The starting design was a 124-residue nanobody modelled against an integrase, or possibly one domain of it, from an unclassified Sulfitobacter. It sat against a mostly helical patch, with its CDR2 and CDR3 loops making most of the contact. All structures here were computed, and so was every verdict on whether binding rose, fell or held; nothing was measured.

Target: MTISYRSIGPDGRHPMTGVLLNPYAIRRKFFTFDDAVTIWIMRLQCEDYVVIQHFMGACSYRIAEVLSGEVHPDAKNEAIRRLTC

Starting nanobody: QVQLVESGGGLVQAGDSLTLSCAASGRTSSILAFGWFRQHPGKEREFVASIVAINGSTYYADSVKGRFTISRDDVKNMVYLQMNSLKPEDTAVYYCAAMVSLTRVRSSSNYDYWGQGTQVTVSS

In silico complex, binder last:
Amino acid sequence: MTISYRSIGPDGRHPMTGVLLNPYAIRRKFFTFDDAVTIWIMRLQCEDYVVIQHFMGACSYRIAEVLSGEVHPDAKNEAIRRLTC
Amino acid sequence: QVQLVESGGGLVQAGDSLTLSCAASGRTSSILAFGWFRQHPGKEREFVASIVAINGSTYYADSVKGRFTISRDDVKNMVYLQMNSLKPEDTAVYYCAAMVSLTRVRSSSNYDYWGQGTQVTVSS
């Protein structure tokens, strides 16, 4: 798998959500709903867990809370909707 | 890494029903969506139906809505296409396809793995 993430725009944001994917600019303690949707989009498009952590600027535990549905449980289905329409 | 094998094709009469099956093997846990496509003689493959594995969402081409049903048995790693009220224009080679990176399900170019195809022939 390549580190080159082809959907990052020139402003460093995810093109479907606008969420900033520049880990050197931000660190996230908590995720918004849009952050959680972005995590799911990357996951469903086969990004490595480590790459998702890097782009979101968050520890693995915070990512796991989203992917388990503990935080923002509706984000998975919203990500699927945006990807498949 | 993923192999798909279609079965269930054959010769039927207009108005008949037929069920196509697709057996998935290999790294099947990586599959995020399945699709059925068909190819008429001399034409490009066209979308028939798809199912998103992780939440069960289904999509159908307008030409088959109400007549065809896609379903999945994740225990058996089987995908089915129930085809009812068959018409001569449904005559085609039907292909099962699998997508491992989720995106727009109606485009054949987005599917990573393909079966060999099974012929369906509907006579009047």

Residues are numbered sequentially along each chain, not by an antibody scheme. In CDR3, Leu102 lay against the target's Leu44, Ile80, Leu83 and Thr84, while its backbone hydrogen-bonded to Leu44 and Gln45. Nearby, the binder's Arg104 bonded to the backbone of target Leu83 and Cys85. CDR2 covered target Ile80 and made hydrogen bonds to Asn77 and Thr84, and Leu32 in CDR1 rested on target Leu44.

Each round edited the binder and compared the result with the best design so far, called the reference.

The first round tried Leu102→Pro + Arg104→Asp, and the computed call was that binding fell sharply. The variant had no reliable placement on the target. Proline lacks the backbone NH that leucine can offer, and aspartate cannot donate hydrogen bonds as arginine does, so either edit could have loosened CDR3.

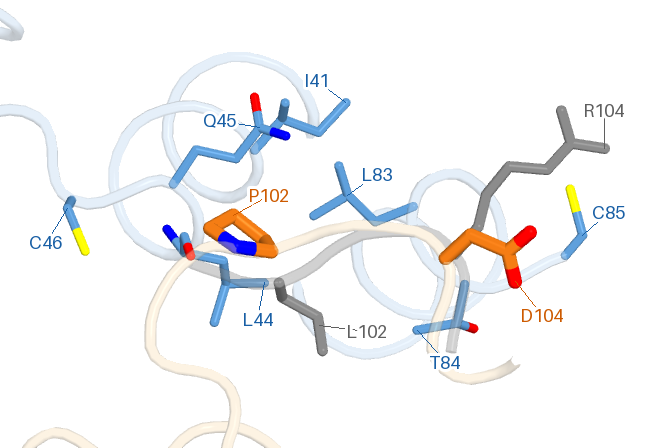
Leu102→Pro + Arg104→Asp laid onto the earlier pose near target Leu44, Leu83 and Cys85, with old side chains gray, new ones orange and target residues blue. The close-ups each come from a single predicted structure, whose polar contacts are dashed; some don't hold up in repeat predictions, and the text doesn't count them.

Next came Leu32→Ile + Asn55→Gly + Leu102→Phe, and per the model, binding moved far downward. No dependable pose emerged. Both leucines that touched target Leu44 had changed shape, and glycine removed the CDR2 side chain that bonded to target Asn77. The effects could not be separated.

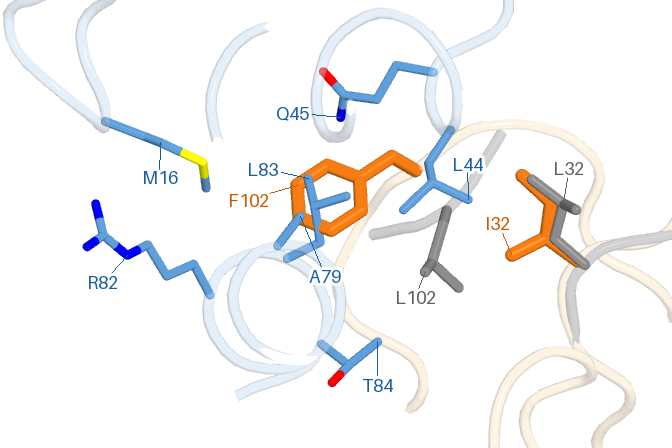
Leu102→Phe and Leu32→Ile on the earlier pose, near target Leu44, Leu83 and Thr84.

Against the reference, Val52→Tyr + Tyr59→Thr + Ser101→Tyr lost heavily on predicted affinity and could not be docked with confidence. Val52 had sat on target Ile80, and Ser101 had grazed target Leu44, Gln45 and Cys46. Tyrosine may have been too bulky in either place, while threonine was probably too short to keep Tyr59's bond to target Thr84.

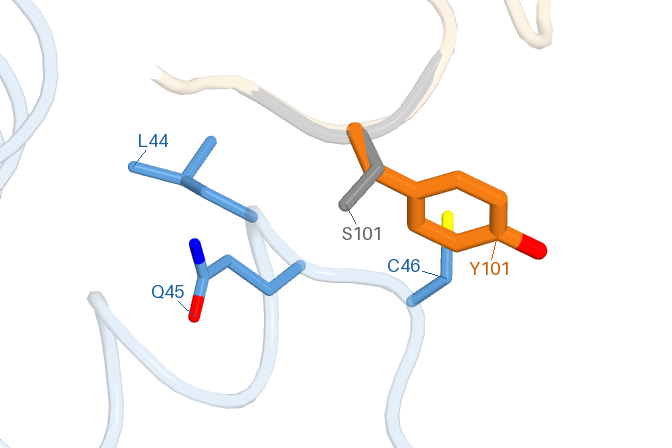
Ser101→Tyr on the earlier pose, beside target Leu44, Gln45 and Cys46.

With Val52→Pro alone, recognition of the target was expected to deteriorate. The model no longer settled on a pose. Proline is nonpolar and close to valine in size, so the loss suggests that valine's branched shape against target Ile80, or the backbone geometry it allowed in CDR2, mattered.

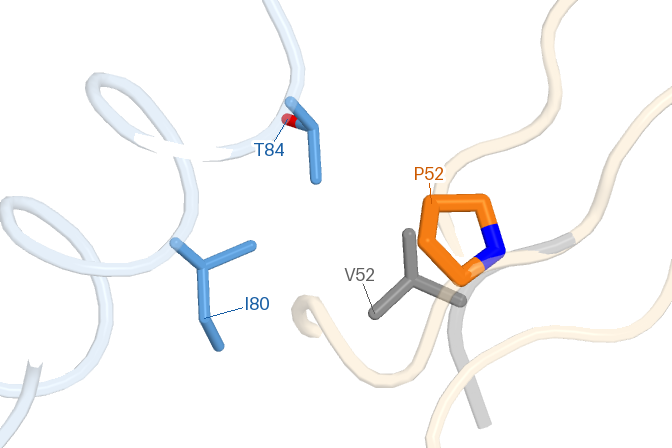
Val52→Pro on the earlier pose, near target Ile80 and Thr84.

The binder with Leu32→Asn + Ser101→Ala + Thr103→Gly was a stronger predicted hit than the reference. Where Leu32 had only rested on target Leu44, Asn32 hydrogen-bonded to that residue's backbone. Ala101 settled against target Gln45, which serine had merely brushed, and Gly103 stayed at the margin near target Leu83 and Thr84. The binder's Ile54 also shifted its contact from target Leu44 to Trp40.

A polar group meeting exposed backbone, along with a snugger CDR3, would plausibly help, though no single edit could be credited. All three were carried forward in the new reference.

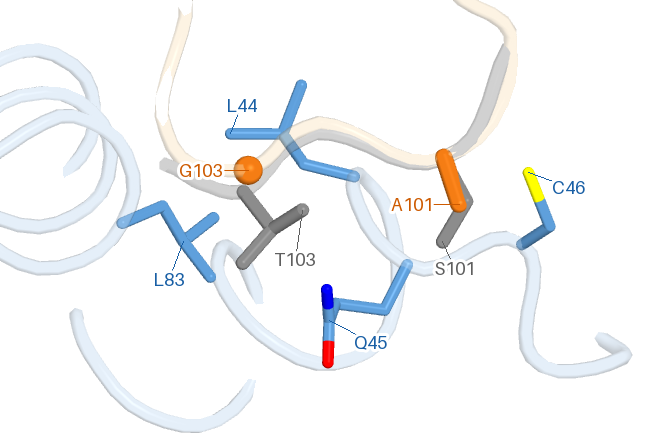
Ser101→Ala and Thr103→Gly near target Leu44, Gln45, Cys46 and Leu83.

According to the structural model, Ile54→Gln increased binding. Isoleucine at this CDR2 position had touched target Trp40, Lys76 and Ile80. Glutamine gave up Ile80, kept the other two, reached Leu44 and added a backbone hydrogen bond with Lys76. Its longer, flexible side chain seemed to suit a spot where nonpolar and polar groups meet. This variant became the reference.

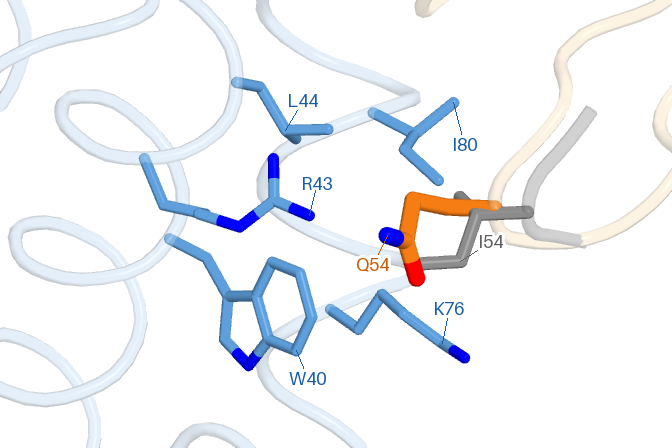
Ile54→Gln among target Trp40, Arg43, Leu44, Lys76 and Ile80.

For Asn55→Tyr + Val100→Phe + Asp112→Phe, the prediction was that binding went steeply down, and no credible pose remained. Asn55 had bonded to target Asn77 and leaned on Ile80, a compact arrangement that tyrosine might not reproduce. In CDR3, Val100 had been peripheral and Asp112 had no lasting contact, so rings there could have disturbed the loop itself.

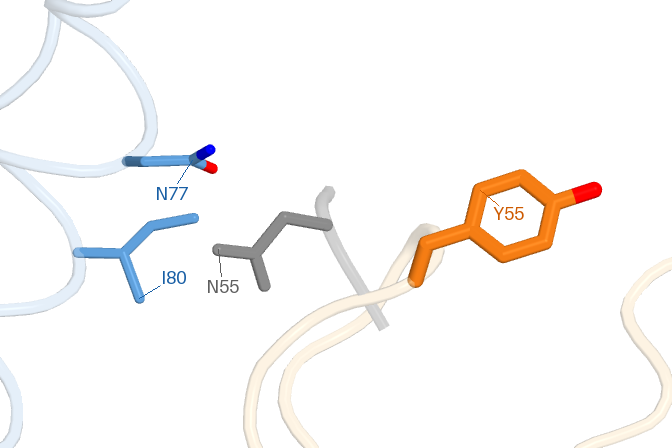
Asn55→Tyr beside target Asn77 and Ile80.

After Val100→Leu + Val105→Gln, modelled binding moved upward. The contacts did not explain why: Leu100 skimmed target Leu44 and Cys46 just as valine had, and Gln105 took over Val105's contact with target Thr84. Both CDR3 edits were kept in the new reference.

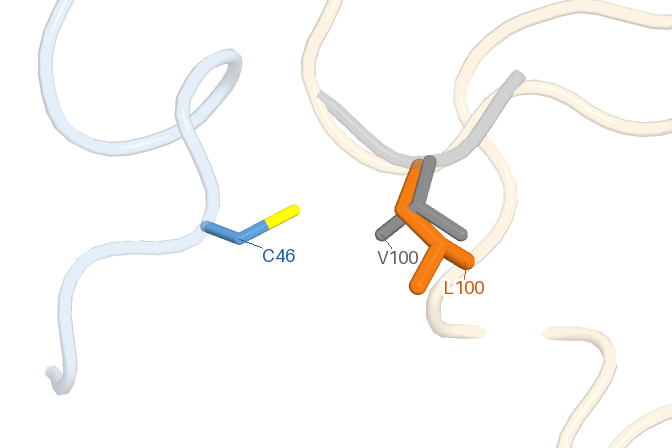
Val100→Leu near target Cys46.

The Asn32→Phe + Tyr59→Phe + Arg104→Glu variant lost badly on computed affinity, with no trustworthy pose. In the current reference, Asn32 touched target Leu44 and bonded to both its backbone and Arg43. Tyr59 bonded to target Thr84, and Arg104 to the backbone of target Cys85, though no longer to Leu83. Each edit removed a side-chain hydrogen-bond donor, which offered a likely explanation without singling out any one position.

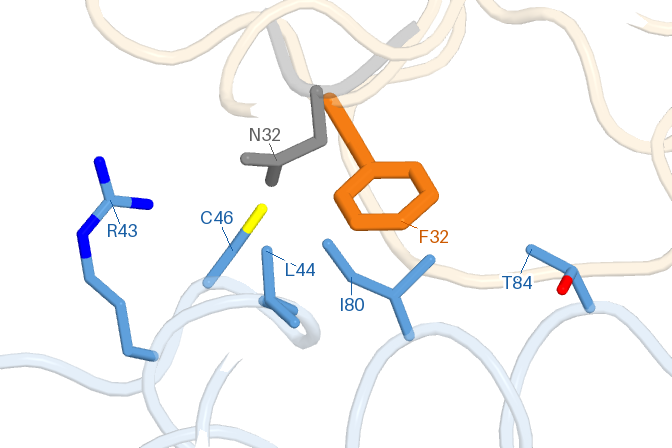
Asn32→Phe on the earlier pose, near target Arg43, Leu44 and Cys46.

With Ser108→Ala, recognition of the target was predicted to continue essentially unaltered. Neither residue at this CDR3 position kept up any contact with the target, so the hydroxyl apparently contributed little. The reference retained serine.

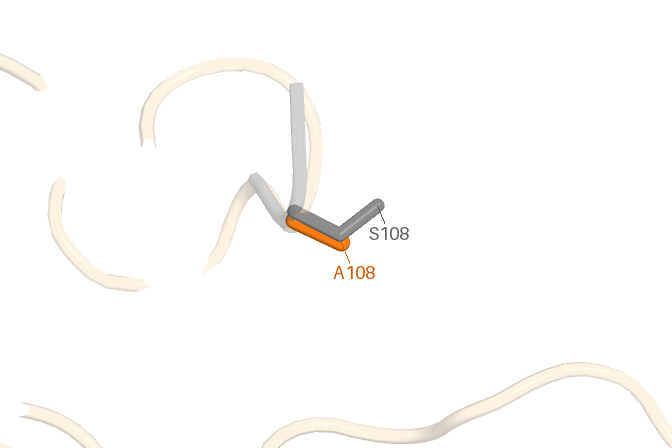
Ser108→Ala, with no target residue close enough to draw.

The binder with Ala53→Ser came out as a comparable hit in the model. Although position 53 lies between two CDR2 contact residues, neither alanine nor serine engaged the target steadily. Being next to a contact in sequence does not make a side chain part of the interface. The edit was not kept.

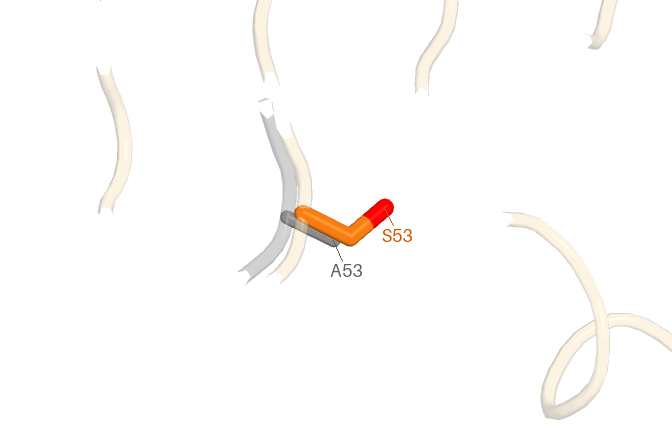
Ala53→Ser, with no target residue within drawing range.

In the structural model, Leu102→Tyr + Gly103→Arg greatly decreased binding, leaving the pose uncertain. A large ring with a polar tip replaced the leucine lodged among target Leu44, Ile80, Leu83 and Thr84. Next door, a long charged side chain replaced a glycine that had only skimmed the last two. Crowding at either position was plausible.

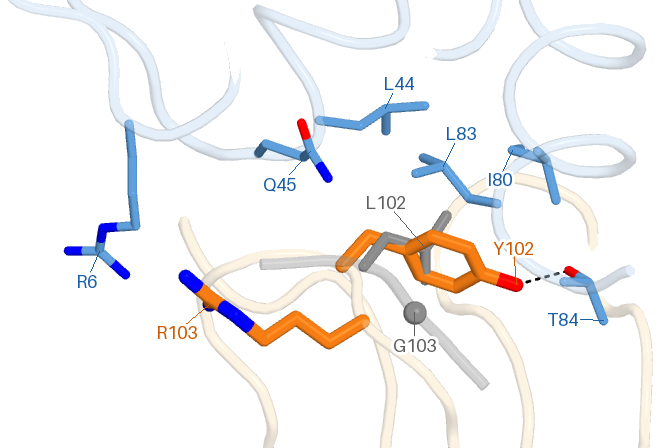
Leu102→Tyr + Gly103→Arg near target Arg6, Leu44, Ile80, Leu83 and Thr84.

The computed call for Ser30→Leu + Ala101→Tyr + Leu102→Gln was that binding dropped a long way. The binder found no convincing position. Glutamine brought a polar amide to Leu102's largely nonpolar surroundings, and tyrosine needed much more room than alanine had used against target Gln45. Ser30, in CDR1, had only grazed target Cys46, and its share in the result was unknown.

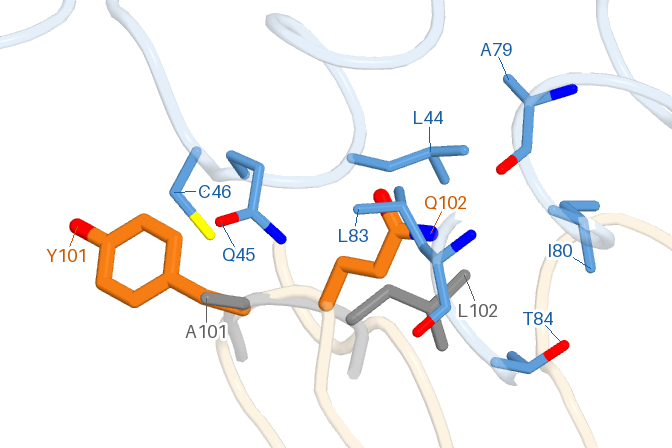
Leu102→Gln and Ala101→Tyr on the earlier pose, near target Leu44, Gln45, Ile80 and Leu83.

With Asn32→Phe + Gln54→Ile, predicted binding moved strongly downward, and the pose became unreliable. Phenylalanine could not make Asn32's side-chain hydrogen bonds around target Arg43 and Leu44, while the return to isoleucine undid the edit that had brought the bond with target Lys76. Earlier designs had docked with Ile54, so suspicion fell more on Phe32, although it was never tested alone.

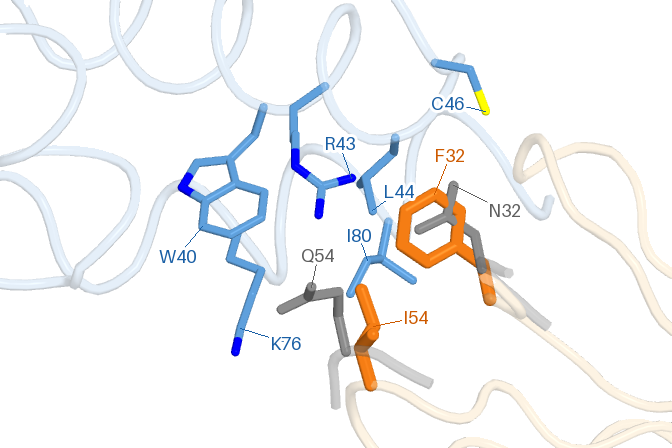
Gln54→Ile + Asn32→Phe near target Trp40, Arg43, Leu44 and Lys76.

Against the reference, Ser29→Leu roughly tied on modelled affinity. Serine at this CDR1 position had made glancing contact with target Arg43, and leucine made no consistent contact at all. A larger nonpolar side chain seemed to find nothing to rest on, and the reference stayed as it was.

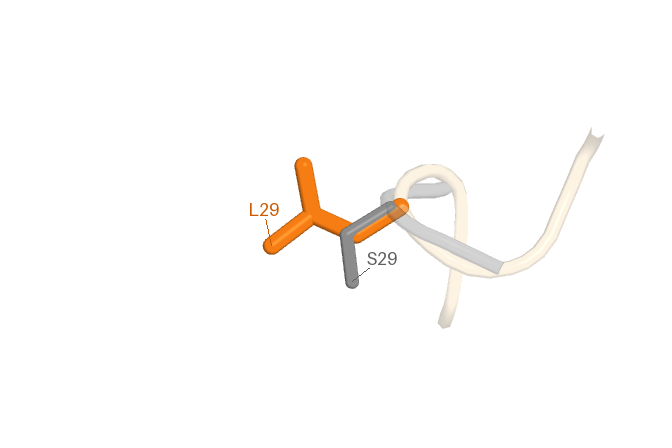
Ser29→Leu, with no target residue near enough to show.

With Leu102→Met, recognition was expected to weaken. Methionine preserved the backbone hydrogen bonds to target Leu44 and Gln45 and still lay against Leu44, Leu83 and Thr84, but it lost Ile80. This single edit suggested that being nonpolar and about the right size was not enough. Leucine's fork apparently filled the site better than an unbranched chain.

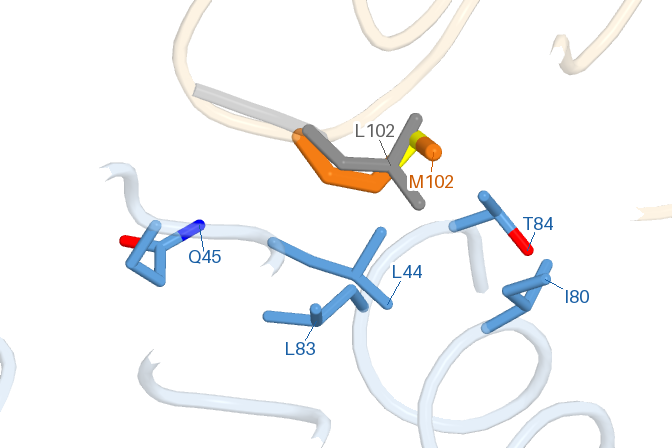
Leu102→Met among target Leu44, Gln45, Ile80, Leu83 and Thr84.

The binder with Leu102→Ser was a far weaker predicted hit and had no well-defined pose. Serine could in principle make the same backbone bonds, but it lacked the bulk to span target Leu44, Ile80 and Leu83. Taken with methionine, it implied that side-chain packing here was needed to hold the loop on the target.

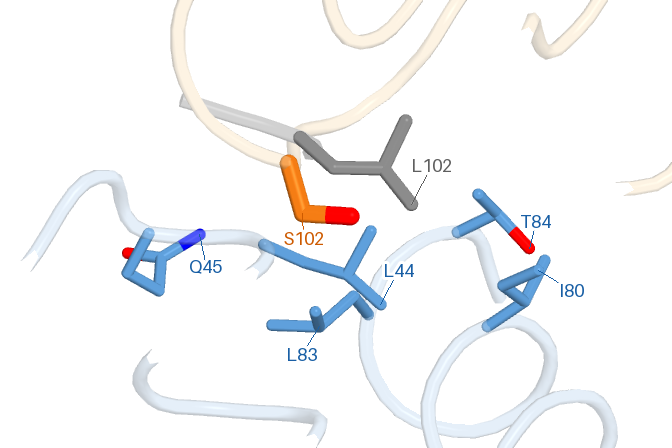
Leu102→Ser on the earlier pose, among target Leu44, Ile80, Leu83 and Thr84.

According to the model, Val52→Gln + Ala101→His + Arg104→Leu reduced binding severely. No secure placement was found. The edits put a polar group against target Ile80, set a ring where alanine had met target Gln45, and removed the side chain that bonded to the backbone of target Cys85. Any of these could have contributed.

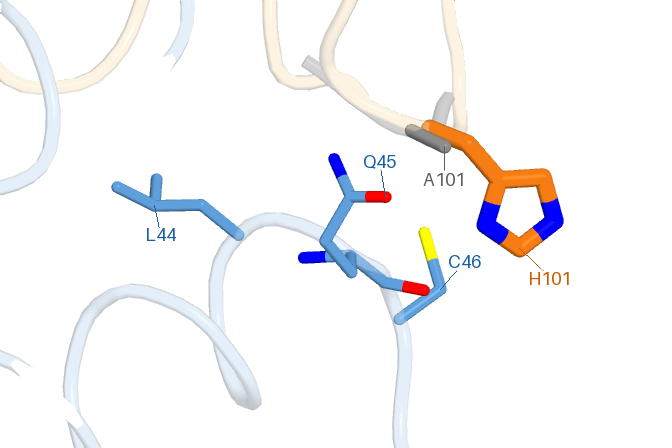
Ala101→His on the earlier pose, beside target Leu44, Gln45 and Cys46.

For Val52→Ala + Leu100→Ile + Ala101→Leu, the computed verdict was that binding was far down, again without a believable pose. Alanine offered target Ile80 less surface than valine, and isoleucine reshaped a residue at the fringe of target Leu44 and Cys46. Leucine may have overfilled the space by target Gln45, in line with the other variants that enlarged position 101, though all of those carried further edits.

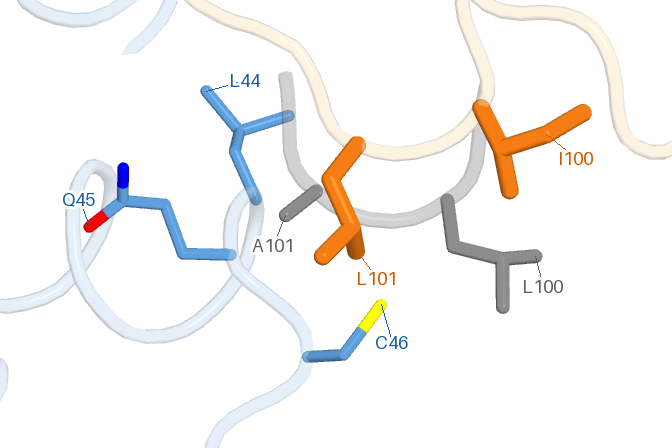
Ala101→Leu and Leu100→Ile near target Leu44, Gln45 and Cys46.

The best design overall was the reference reached in round eight, carrying Leu32→Asn + Ile54→Gln + Val100→Leu + Ser101→Ala + Thr103→Gly + Val105→Gln. It was predicted to bind far better than the start, with moderate confidence in the modelled interface.

Final nanobody: QVQLVESGGGLVQAGDSLTLSCAASGRTSSINAFGWFRQHPGKEREFVASIVAQNGSTYYADSVKGRFTISRDDVKNMVYLQMNSLKPEDTAVYYCAAMLALGRQRSSSNYDYWGQGTQVTVSS

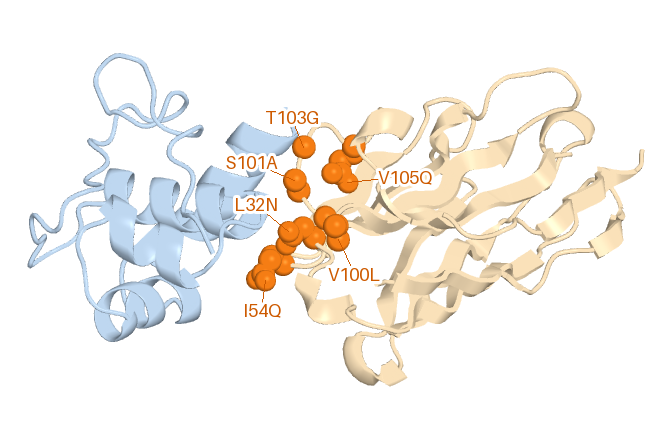
The whole final complex, with the target pale blue, the binder pale orange and the side chains that differ from the start as orange spheres.

For this target, the predictions favor a closely fitted nonpolar center bordered by hydrogen bonds. That center is the binder's Leu102, seated among target Leu44, Ile80, Leu83 and Thr84, with its backbone bonded to Leu44 and Gln45. Val52 supports it with a compact, branched side chain on target Ile80. Position 101 appears to want something as small as alanine against target Gln45.

Around the edge, the predictions favor polar side chains on the binder. Gln54, lying along target Trp40 and Leu44 with a backbone bond to Lys76, has the clearest evidence because it was tested alone. The case for Asn32 by target Arg43 and Leu44, Asn55 by Asn77, Tyr59 by Thr84 and Arg104 by Cys85 rests on their contacts and on combined edits. Leu100, Gly103 and Gln105 likewise arrived in favorable combinations, so their individual worth is unknown.

The predictions argue against replacing Leu102, even with methionine, and against proline at position 52. More tentatively, they argue against bulk at position 101 and against trading the edge's hydrogen-bond donors for nonpolar or acidic groups. The edits tried at binder positions 29, 53 and 108 made little computed difference, so those are the likeliest places to tolerate change.